Student: A lysine on the target's surface is held by two aspartates from the antibody's light chain. The target is a DUF5678 domain-containing protein from Protostomia, and the binder is an antibody Fv. Here are the sequences we start from.
Target: MPKAFDLPARRDEFLNYAKNHPDTLWVKKNNEHRGIKIQSVKTIDLSDKNSFIQEYLSHPFLIDNR
Starting antibody, heavy and light: VH: QVQLQQSGPDVVRPGVSVKISCKGSGYSITYVQMHWVKQSHAKSLEWIGVILLPINYLKYNQKFKGKAAITVDKSSSTAYLELARLTSEDSAIYYCASQGVNTAMDYWGQGTSVTVSS VL: DIVLTQSPATLSVTPGDSVSLSCRASQTVRNDLHWYQQKSHESPRLLIKYATTLESGIPSRFSGSGSGTDFTLSINSVETEDFGMYFCQQDYYYPYTFGAGTKLELK

In silico complex, binder last:
């Protein structure tokens, strides 16, 4: 199940989780009018009230090889 | 490197429908936001809508609801735009464009010309 | 819908001139304002994302500024390959919208 965090209530939980998963990408859902973006934790604006951050299941960067 | 290859131009009669394809290469387009954009004139760009499959998200500009349908075939990494009940007002160039991480629409297809002739 | 008003509609210059293109939003889009170039017979090309961030591969003579409702694209010392259309676009609110464009042309 993808991890998800209601904001602002679970902001500290999100930051702690994201600190330990720095390669994880996220989508932020506000009301239905705001544009959805695929972002890293560094670029997400956490000041929006009544928003929801959901783990975006993607790992194209770990193509493996060495 | 992402490349978006669109289907060739269509000349069609009023009242029929057309389906435009946009094939991604370089990696799967199912992991980005795929947008469709209409350009009626050199200056007139209109956003049609977006699909983002991993979260089951599909959003249309209300202007195009009932006109446009956006779908994706995962197995071929191809997005589609279907335009219904065409009129001369639908004659335009249609672009697919992808939006990746921390960015805007950074990759664009070459455009597909649709001409509705009576 | 957020209306993006670009001005001027046409800007006639000689190579070497420095120019500024304006985009004004009808309500705040914070920094979710992007600039594209479209040359004749080509697809749009991303130049500036998030108002100020230069896209990889774009010459440093291009820069963006502004936030909220007033945005500027600047070209320092225009080159002949810069002629074409320039569009601003916002992705803060649905529907996403574009300005009508500024045509940069040889004087």
């Amino acid at each position: 199940m993808p991890k998800a965090f209601d904001l602002p209530a679970r902001r500290d939980e999100f930051l702690n989780y994201a600190k330990n998963h720095p390669d994880t990408l996220w989508v932020k859902k506000n009301n239905e009018h705001r544009g959805i973006k695929i972002q890293s934790v560094k670029t997400i604006d956490l000041s929006d009230k009544n928003s929801f951050i959901q783990e975006y299941l993607s790992h194209p960067f770990l193509i493996d090889n060495r | 490197q992402v490349q978006l290859q669109q289907s060739g131009p269509d000349v069609v009669r009023p009242g029929v429908s057309v389906k435009i394809s946009c094939k991604g290469s370089g990696y799967s387009i199912t992991y980005v936001q795929m947008h469709w954009v209409k350009q009626s004139h050199a200056k007139s760009l209109e956003w049609i809508g977006v699909i983002l499959l991993p979260i089951n998200y599909l959003k249309y500009n209300q202007k195009f609801k009932g006109k446009a349908a956006i779908t994706v075939d995962k197995s071929s990494s191809t997005a589609y735009l279907e335009l219904a009940r065409l009129t001369s007002e639908d004659s335009a160039i249609y672009y697919c464009a992808s939006q990746g991480v921390n960015t805007a629409m950074d990759y664009w297809g070459q455009g597909t010309s649709v001409t509705v002739s009576s | 819908d957020i209306v993006l008003t670009q001005s001027p509609a046409t800007l006639s210059v000689t190579p070497g001139d420095s120019v500024s293109l304006s985009c004004r939003a009808s309500q705040t889009v914070r920094n979710d304002l992007h600039w594209y170039q479209q040359k004749s017979h080509e697809s749009p090309r991303l130049l500036i994302k998030y108002a100020t961030t230069l896209e990889s591969g774009i010459p440093s003579r291009f820069s963006g500024s502004g936030s909220g409702t007033d945005f500027t694209l600047s070209i320092n010392s225009v080159e002949t390959e810069d002629f074409g259309m320039y569009f601003c676009q916002q992705d803060y609110y649905y529907p996403y919208t574009f300005g009508a464009g500024t045509k940069l042309e040889l004087k």

Tutor: That lysine is Lys37, and light Asp32 and Asp91 both form salt bridges with it. Residues are counted straight along each chain. Keep in mind that the structures, and every verdict on binding, are computed; nobody has measured them.

Student: Take the first mutant, heavy p.Tyr31Asn with light p.Tyr93His. Tyr31, in CDR-H1, gives a backbone hydrogen bond to target Tyr56; Tyr93, in CDR-L3, lies against His33 and Arg34. Is this mutant a poorer binder than the working design?

Tutor: No, it is predicted to be an equivalent binder, so the working design stays. Asn31 only grazes Ile38, Tyr56 and Ser58, while neighbouring heavy Thr30 takes up the backbone bond to Tyr56. His93 keeps its neighbours and adds a hydrogen bond to Arg34. Gains and losses may simply cancel.

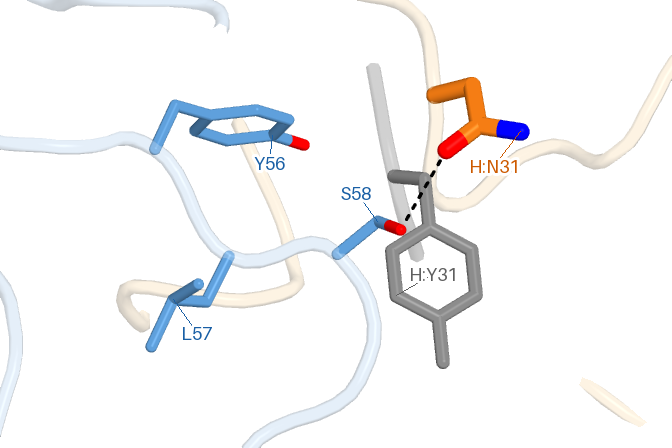
Heavy p.Tyr31Asn beside target Tyr56, Leu57 and Ser58, with the old side chain gray, the new one orange and the target blue. These views use one predicted model apiece and draw its polar contacts as dashes; the text follows the consensus of the predictions, so the two can differ.

Student: Now light p.Asp32Asn with light p.Asp91Ser, the two partners of Lys37. Asp91, in CDR-L3, also gives it a backbone hydrogen bond; Asp32 is in CDR-L1. Do these changes favour binding or disfavour it?

Tutor: They disfavour it, by a large predicted margin, and are dropped. The model can't place this mutant reliably, so there are no new contacts to read. Both negative charges facing Lys37 are gone, which probably matters, though the pair can't say which loss hurts more.

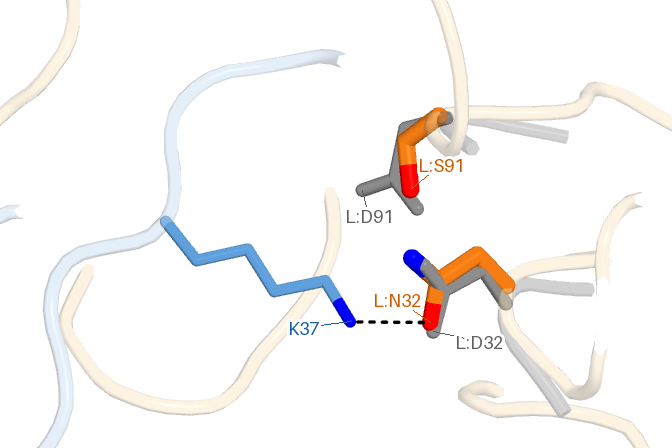
Light p.Asp32Asn and p.Asp91Ser near target Lys37.

Student: Next, heavy p.Tyr57Pro with light p.Tyr96His. Tyr57, in CDR-H2, rests on Ile36, and Tyr96, in CDR-L3, covers Gly35. Is this mutant predicted to be an improvement on the working design?

Tutor: No, a step backward, so it isn't kept. Again the computed placement is too uncertain to interpret. Proline lacks the aromatic ring that covered Ile36, and histidine's ring is smaller and more polar than tyrosine's. Either could contribute; the two aren't separated.

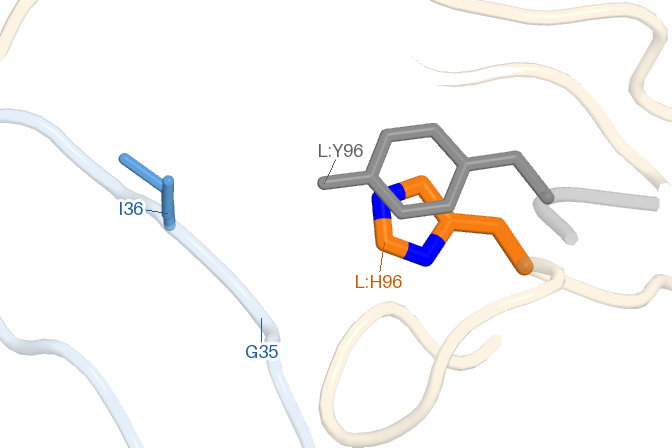
Light p.Tyr96His near target Gly35 and Ile36.

Student: Back to CDR-H1, with heavy p.Tyr31Asp alone. Tyr31 still offers only its backbone bond to Tyr56. Does the binder become less sticky toward the target?

Tutor: No, it is predicted to become stickier, and Asp31 joins the working design. The aspartate itself makes only light contact with Ile38, Tyr56 and Ser58. Around it, heavy Thr30 makes the backbone bond to Tyr56, heavy Leu52 reaches Ile38, and light Arg30 hydrogen-bonds to Ser47. A small polar side chain may suit this spot better than a bulky ring.

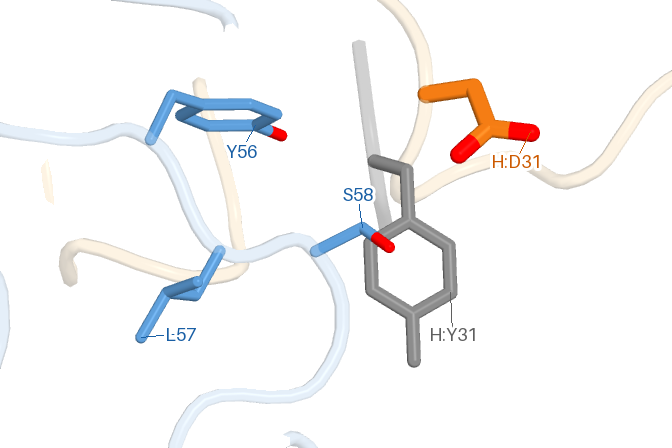
Heavy p.Tyr31Asp beside target Tyr56, Leu57 and Ser58.

Student: On that design, try heavy p.Asn102Asp with light p.Tyr92Phe. Asn102, in CDR-H3, pairs backbone to backbone with Ile38, and its side chain hydrogen-bonds to Ser40 and Thr43. Tyr92, in CDR-L3, lies on Arg34 and pairs through its backbone with Arg34 and Gly35. Any binding penalty?

Tutor: None; the prediction shows a bonus, and both changes are carried forward. Asp102 keeps those hydrogen bonds and also touches Gln39 and Ser40. Phe92 keeps all of Tyr92's contacts, so its hydroxyl seems dispensable. Aspartate can accept hydrogen bonds from the hydroxyls of Ser40 and Thr43, which may help, but the pair doesn't assign the credit.

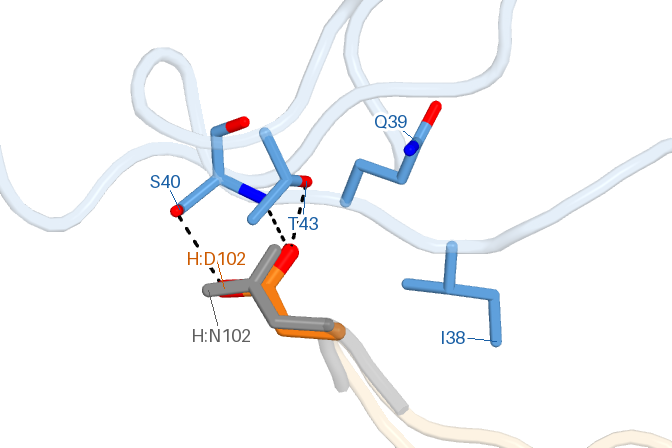
Heavy p.Asn102Asp among target Ile38, Gln39, Ser40 and Thr43.

Student: What about heavy p.Leu52Phe? Leu52, in CDR-H2, sits against Ile38 and Tyr56. Is this mutant a poorer binder than the working design?

Tutor: Yes, a far poorer one by prediction, so Leu52 stays. Phe52 touches Ile36 as well as Ile38 and Tyr56, yet the whole pose shifts: heavy Thr30 loses its bond to Tyr56, heavy Pro54 leaves Ser58, and light Asp91 loses some contact with Lys37. The larger ring probably crowds a place that fits leucine.

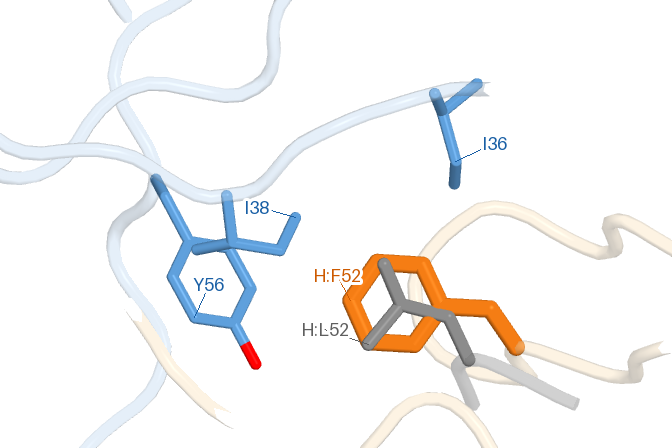
Heavy p.Leu52Phe against target Ile36, Ile38 and Tyr56.

Student: And light p.Phe92Trp? Phe92 lies on Arg34 and pairs through its backbone with Arg34 and Gly35. Does the change favour binding or disfavour it?

Tutor: It disfavours it, according to the prediction, and Phe92 remains. Trp92 still covers Arg34 and spreads to Asp45 and Asp48, but the backbone bond to Arg34 goes, and so does light Arg30's salt bridge with Asp48. The bigger side chain may be intruding on Arg30's ground.

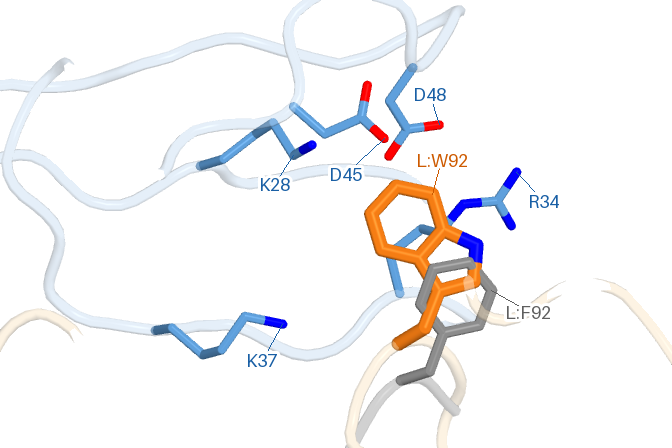
Light p.Phe92Trp near target Arg34, Asp45 and Asp48.

Student: Consider light p.Arg30Lys with light p.Asp91Glu, which both keep their charge. Arg30, in CDR-L1, has salt bridges with Asp45 and Asp48, despite lying close to the like-charged Arg34. Asp91 holds Lys37 by salt bridge and backbone bond. Would this mutant be an improvement?

Tutor: No, it is predicted to be a step backward, and neither change is kept. Lys30 retains both salt bridges and Glu91 retains the one to Lys37, but the backbone bond from position 91 is lost. Glutamate's extra length may disturb that fit; with two changes together, this stays tentative.

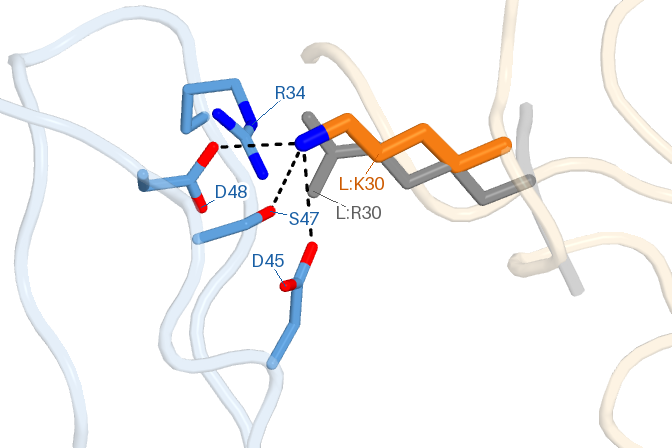
Light p.Arg30Lys near target Arg34, Asp45 and Asp48.

Student: Then light p.Asp91Thr with light p.Tyr96Trp. Asp91 is bound to Lys37 as before, and Tyr96 covers Gly35. Does the binder become less sticky?

Tutor: Yes, much less sticky by prediction, so the working design is unchanged. No dependable placement emerges. Threonine can't supply the negative charge that met Lys37, and tryptophan is bulkier than tyrosine beside Gly35. Which change does more harm is left open.

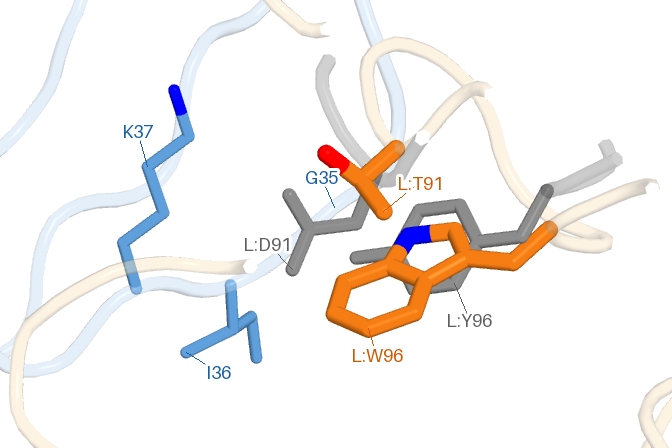
Light p.Asp91Thr and p.Tyr96Trp near target Gly35, Ile36 and Lys37.

Student: Return to CDR-H1 with heavy p.Asp31Ser. Asp31 lies loosely near Ile38, Tyr56 and Ser58. Any binding penalty?

Tutor: None predicted, and no bonus either; Asp31 stays. Ser31 has the same loose neighbours, though heavy Pro54 loses touch with Ser58. The negative charge doesn't seem essential here, which fits a preference for something small and polar.

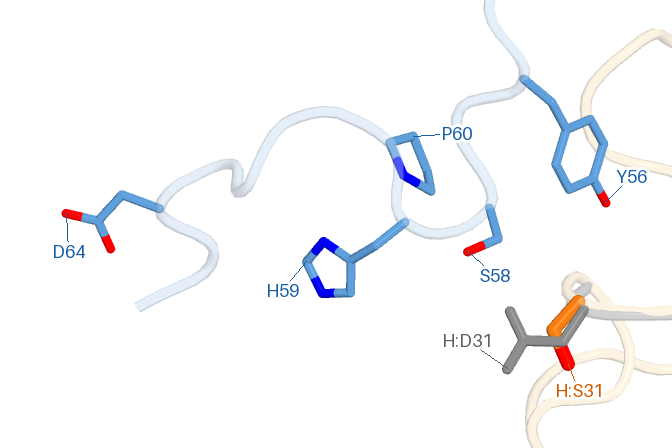
Heavy p.Asp31Ser near target Tyr56, Ser58 and His59.

Student: Try light p.Arg30Thr with light p.Tyr94Val. Arg30 bridges Asp45 and Asp48. Tyr94, in CDR-L3, pairs through its backbone with His33, lies across His33, Arg34 and Gly35, and reaches Ile36's backbone with a side-chain hydrogen bond. Is this mutant a poorer binder?

Tutor: Yes, far poorer in the prediction, and it is set aside. Thr30 merely brushes Asp45, Val94 has only faint contact with its old neighbours, and the pose shifts, costing the heavy chain contacts with Tyr56 and Glu32. A positive charge and an aromatic hydroxyl have both gone, so the blame can't be divided.

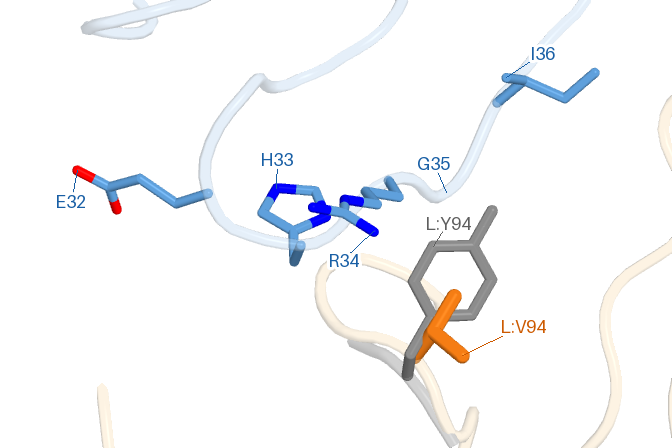
Light p.Tyr94Val near target His33, Arg34, Gly35 and Ile36.

Student: In CDR-L2, light Tyr50 lies at the edge of Lys37 and Gln39. Does p.Tyr50Phe favour binding or disfavour it?

Tutor: Neither, it seems from the prediction, so Tyr50 stays. Phe50 rests more firmly on Lys37, and heavy Thr30 gains a hydrogen bond to His59. Tyrosine's hydroxyl appears to contribute little here.

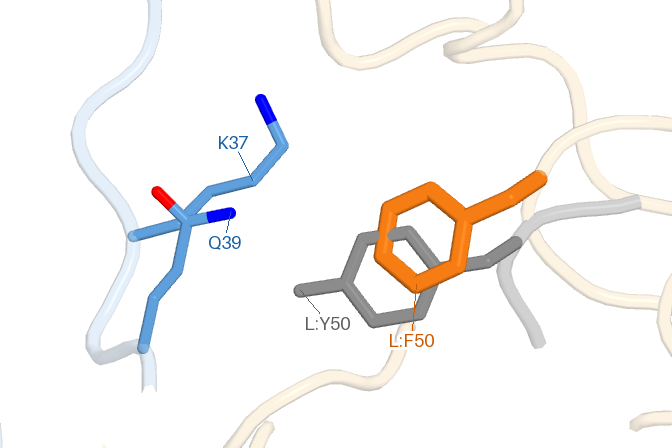
Light p.Tyr50Phe near target Lys37 and Gln39.

Student: Next is heavy p.Gln33Trp. Gln33, in CDR-H1, uses its side chain to hydrogen-bond to Ile36's backbone. Is this predicted to be an improvement?

Tutor: No, a large step backward, and Gln33 is retained. The model finds no placement worth trusting. Tryptophan is much bulkier than glutamine, and probably doesn't fit where the slimmer polar side chain did.

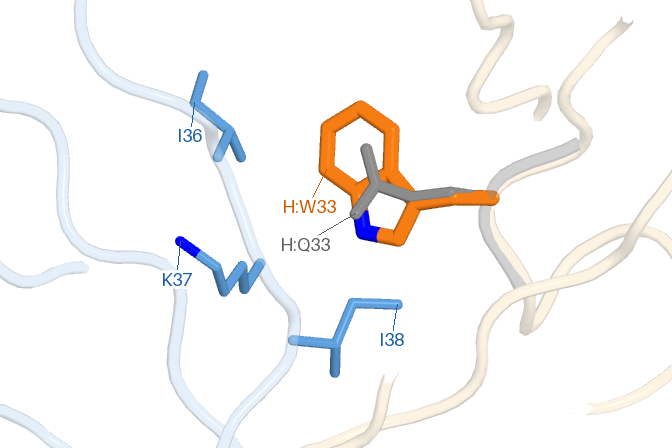
Heavy p.Gln33Trp laid onto the earlier design's pose, near target Ile36, Lys37 and Ile38.

Student: Now heavy p.Asp102Ser. Asp102 pairs with Ile38 through its backbone, hydrogen-bonds to Ser40 and Thr43, and touches Gln39. Does the binder become less sticky?

Tutor: Yes, less sticky by prediction, so Asp102 stays. Ser102 keeps the Ile38 pairing and hydrogen bonds to Ser40's backbone and to Thr43, but loses the bond to Ser40's side chain and the contact with Gln39. The shorter, uncharged side chain probably reaches less.

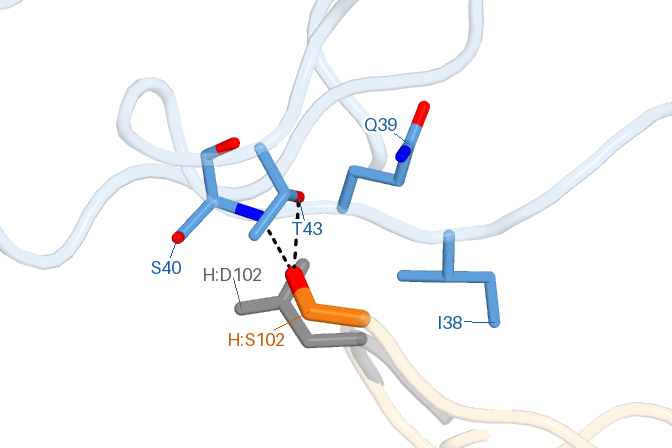
Heavy p.Asp102Ser among target Ile38, Gln39, Ser40 and Thr43.

Student: Light position 50 again, this time p.Tyr50Arg, with Tyr50 still at the edge of Lys37 and Gln39. Any binding penalty?

Tutor: None; it's a predicted bonus, and Arg50 enters the working design. Arg50 lies against Thr43, while light Asp91 loses its salt bridge with Lys37 but keeps its other contacts there. These contacts don't really explain the gain.

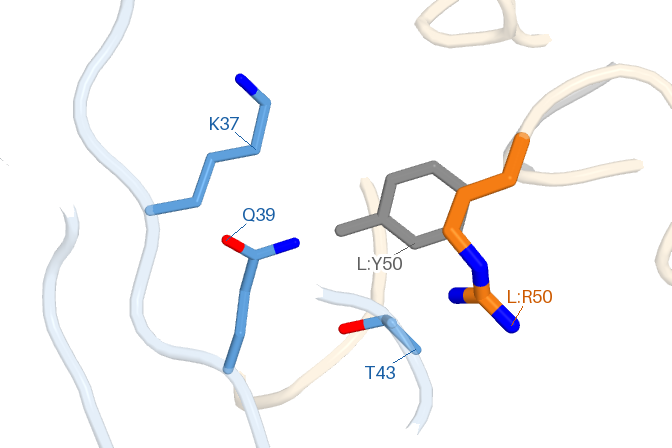
Light p.Tyr50Arg near target Lys37, Gln39 and Thr43.

Student: Then heavy p.Pro54Leu. Pro54, in CDR-H2, touches Tyr56 and Ser58. Is this mutant a poorer binder?

Tutor: No, an equivalent one by prediction, so Pro54 stays. Leu54 adds Leu57 to those contacts and Asp91's salt bridge with Lys37 returns, but heavy Thr30 leaves Ser58. Either nonpolar side chain seems to serve.

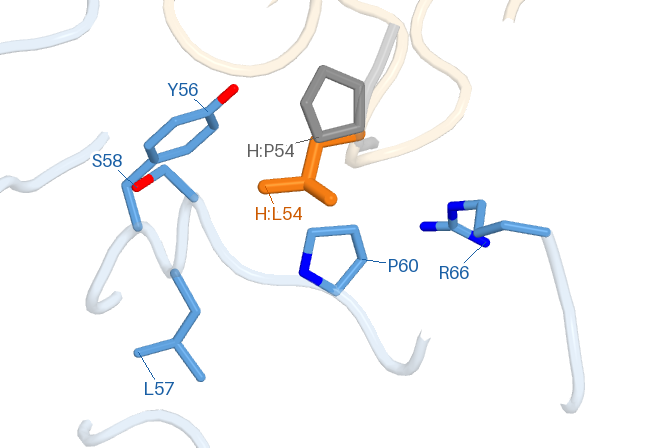
Heavy p.Pro54Leu near target Tyr56, Leu57 and Ser58.

Student: Consider heavy p.Asp102Asn with light p.Asp91Glu. Asp102 has its bonds to Ile38, Ser40 and Thr43; Asp91 touches Lys37 and gives it a backbone bond. Do these changes favour binding?

Tutor: They disfavour it, strongly, in the prediction, and the working design stands. Asn102 keeps its hydrogen bonds but loses touch with Gln39, and Glu91 loses the backbone bond to Lys37. The pose shifts too, with heavy Thr30 leaving Tyr56 and Ser58. Subtle losses of charge and fit may add up, but the pair hides their shares.

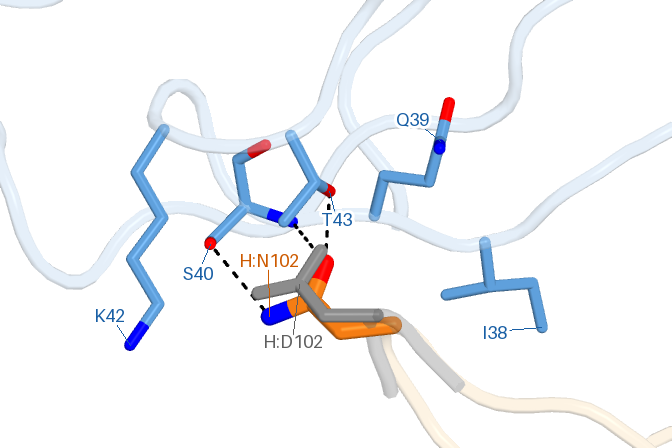
Heavy p.Asp102Asn among target Ile38, Gln39, Ser40 and Thr43.

Student: So which design is best overall?

Tutor: The one with heavy Asp31 and Asp102 and light Phe92 and Arg50, predicted to bind far better than the start.
Best design, heavy and light: VH: QVQLQQSGPDVVRPGVSVKISCKGSGYSITDVQMHWVKQSHAKSLEWIGVILLPINYLKYNQKFKGKAAITVDKSSSTAYLELARLTSEDSAIYYCASQGVDTAMDYWGQGTSVTVSS VL: DIVLTQSPATLSVTPGDSVSLSCRASQTVRNDLHWYQQKSHESPRLLIKRATTLESGIPSRFSGSGSGTDFTLSINSVETEDFGMYFCQQDFYYPYTFGAGTKLELK

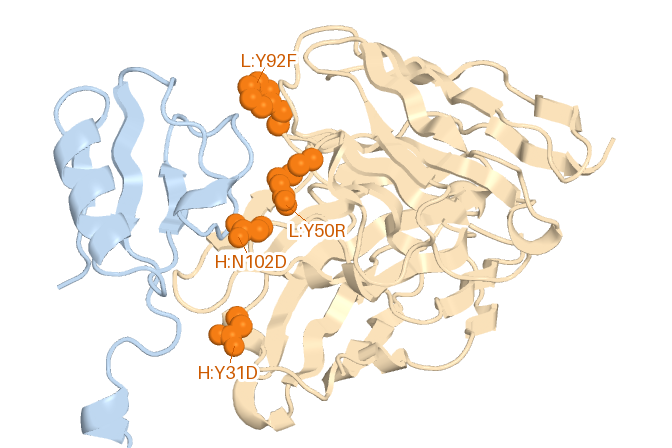
The whole final complex, target pale blue and binder pale orange, with the changed side chains as orange spheres.

Student: What does this target want from a binder?

Tutor: The predictions favour acids at light 32 and 91 facing Lys37, and aspartate rather than glutamate at 91, though every change there came with another. They favour arginine at light 30, facing Asp45 and Asp48, and tyrosines at light 94 and 96 and heavy 57 over Gly35 and Ile36, again judged only from paired changes.

On the heavy chain, they favour leucine at 52, glutamine at 33, and aspartate at 102 for Ser40 and Thr43. Position 31 does well with a small polar residue, and 54 accepts proline or leucine. On the light chain, phenylalanine suits 92, and arginine at 50 beats tyrosine or phenylalanine for reasons the contacts leave unclear.

What to avoid is extra bulk at heavy 33 and 52 and light 92, and, more tentatively, stripping the charges that face Lys37, Asp45 and Asp48.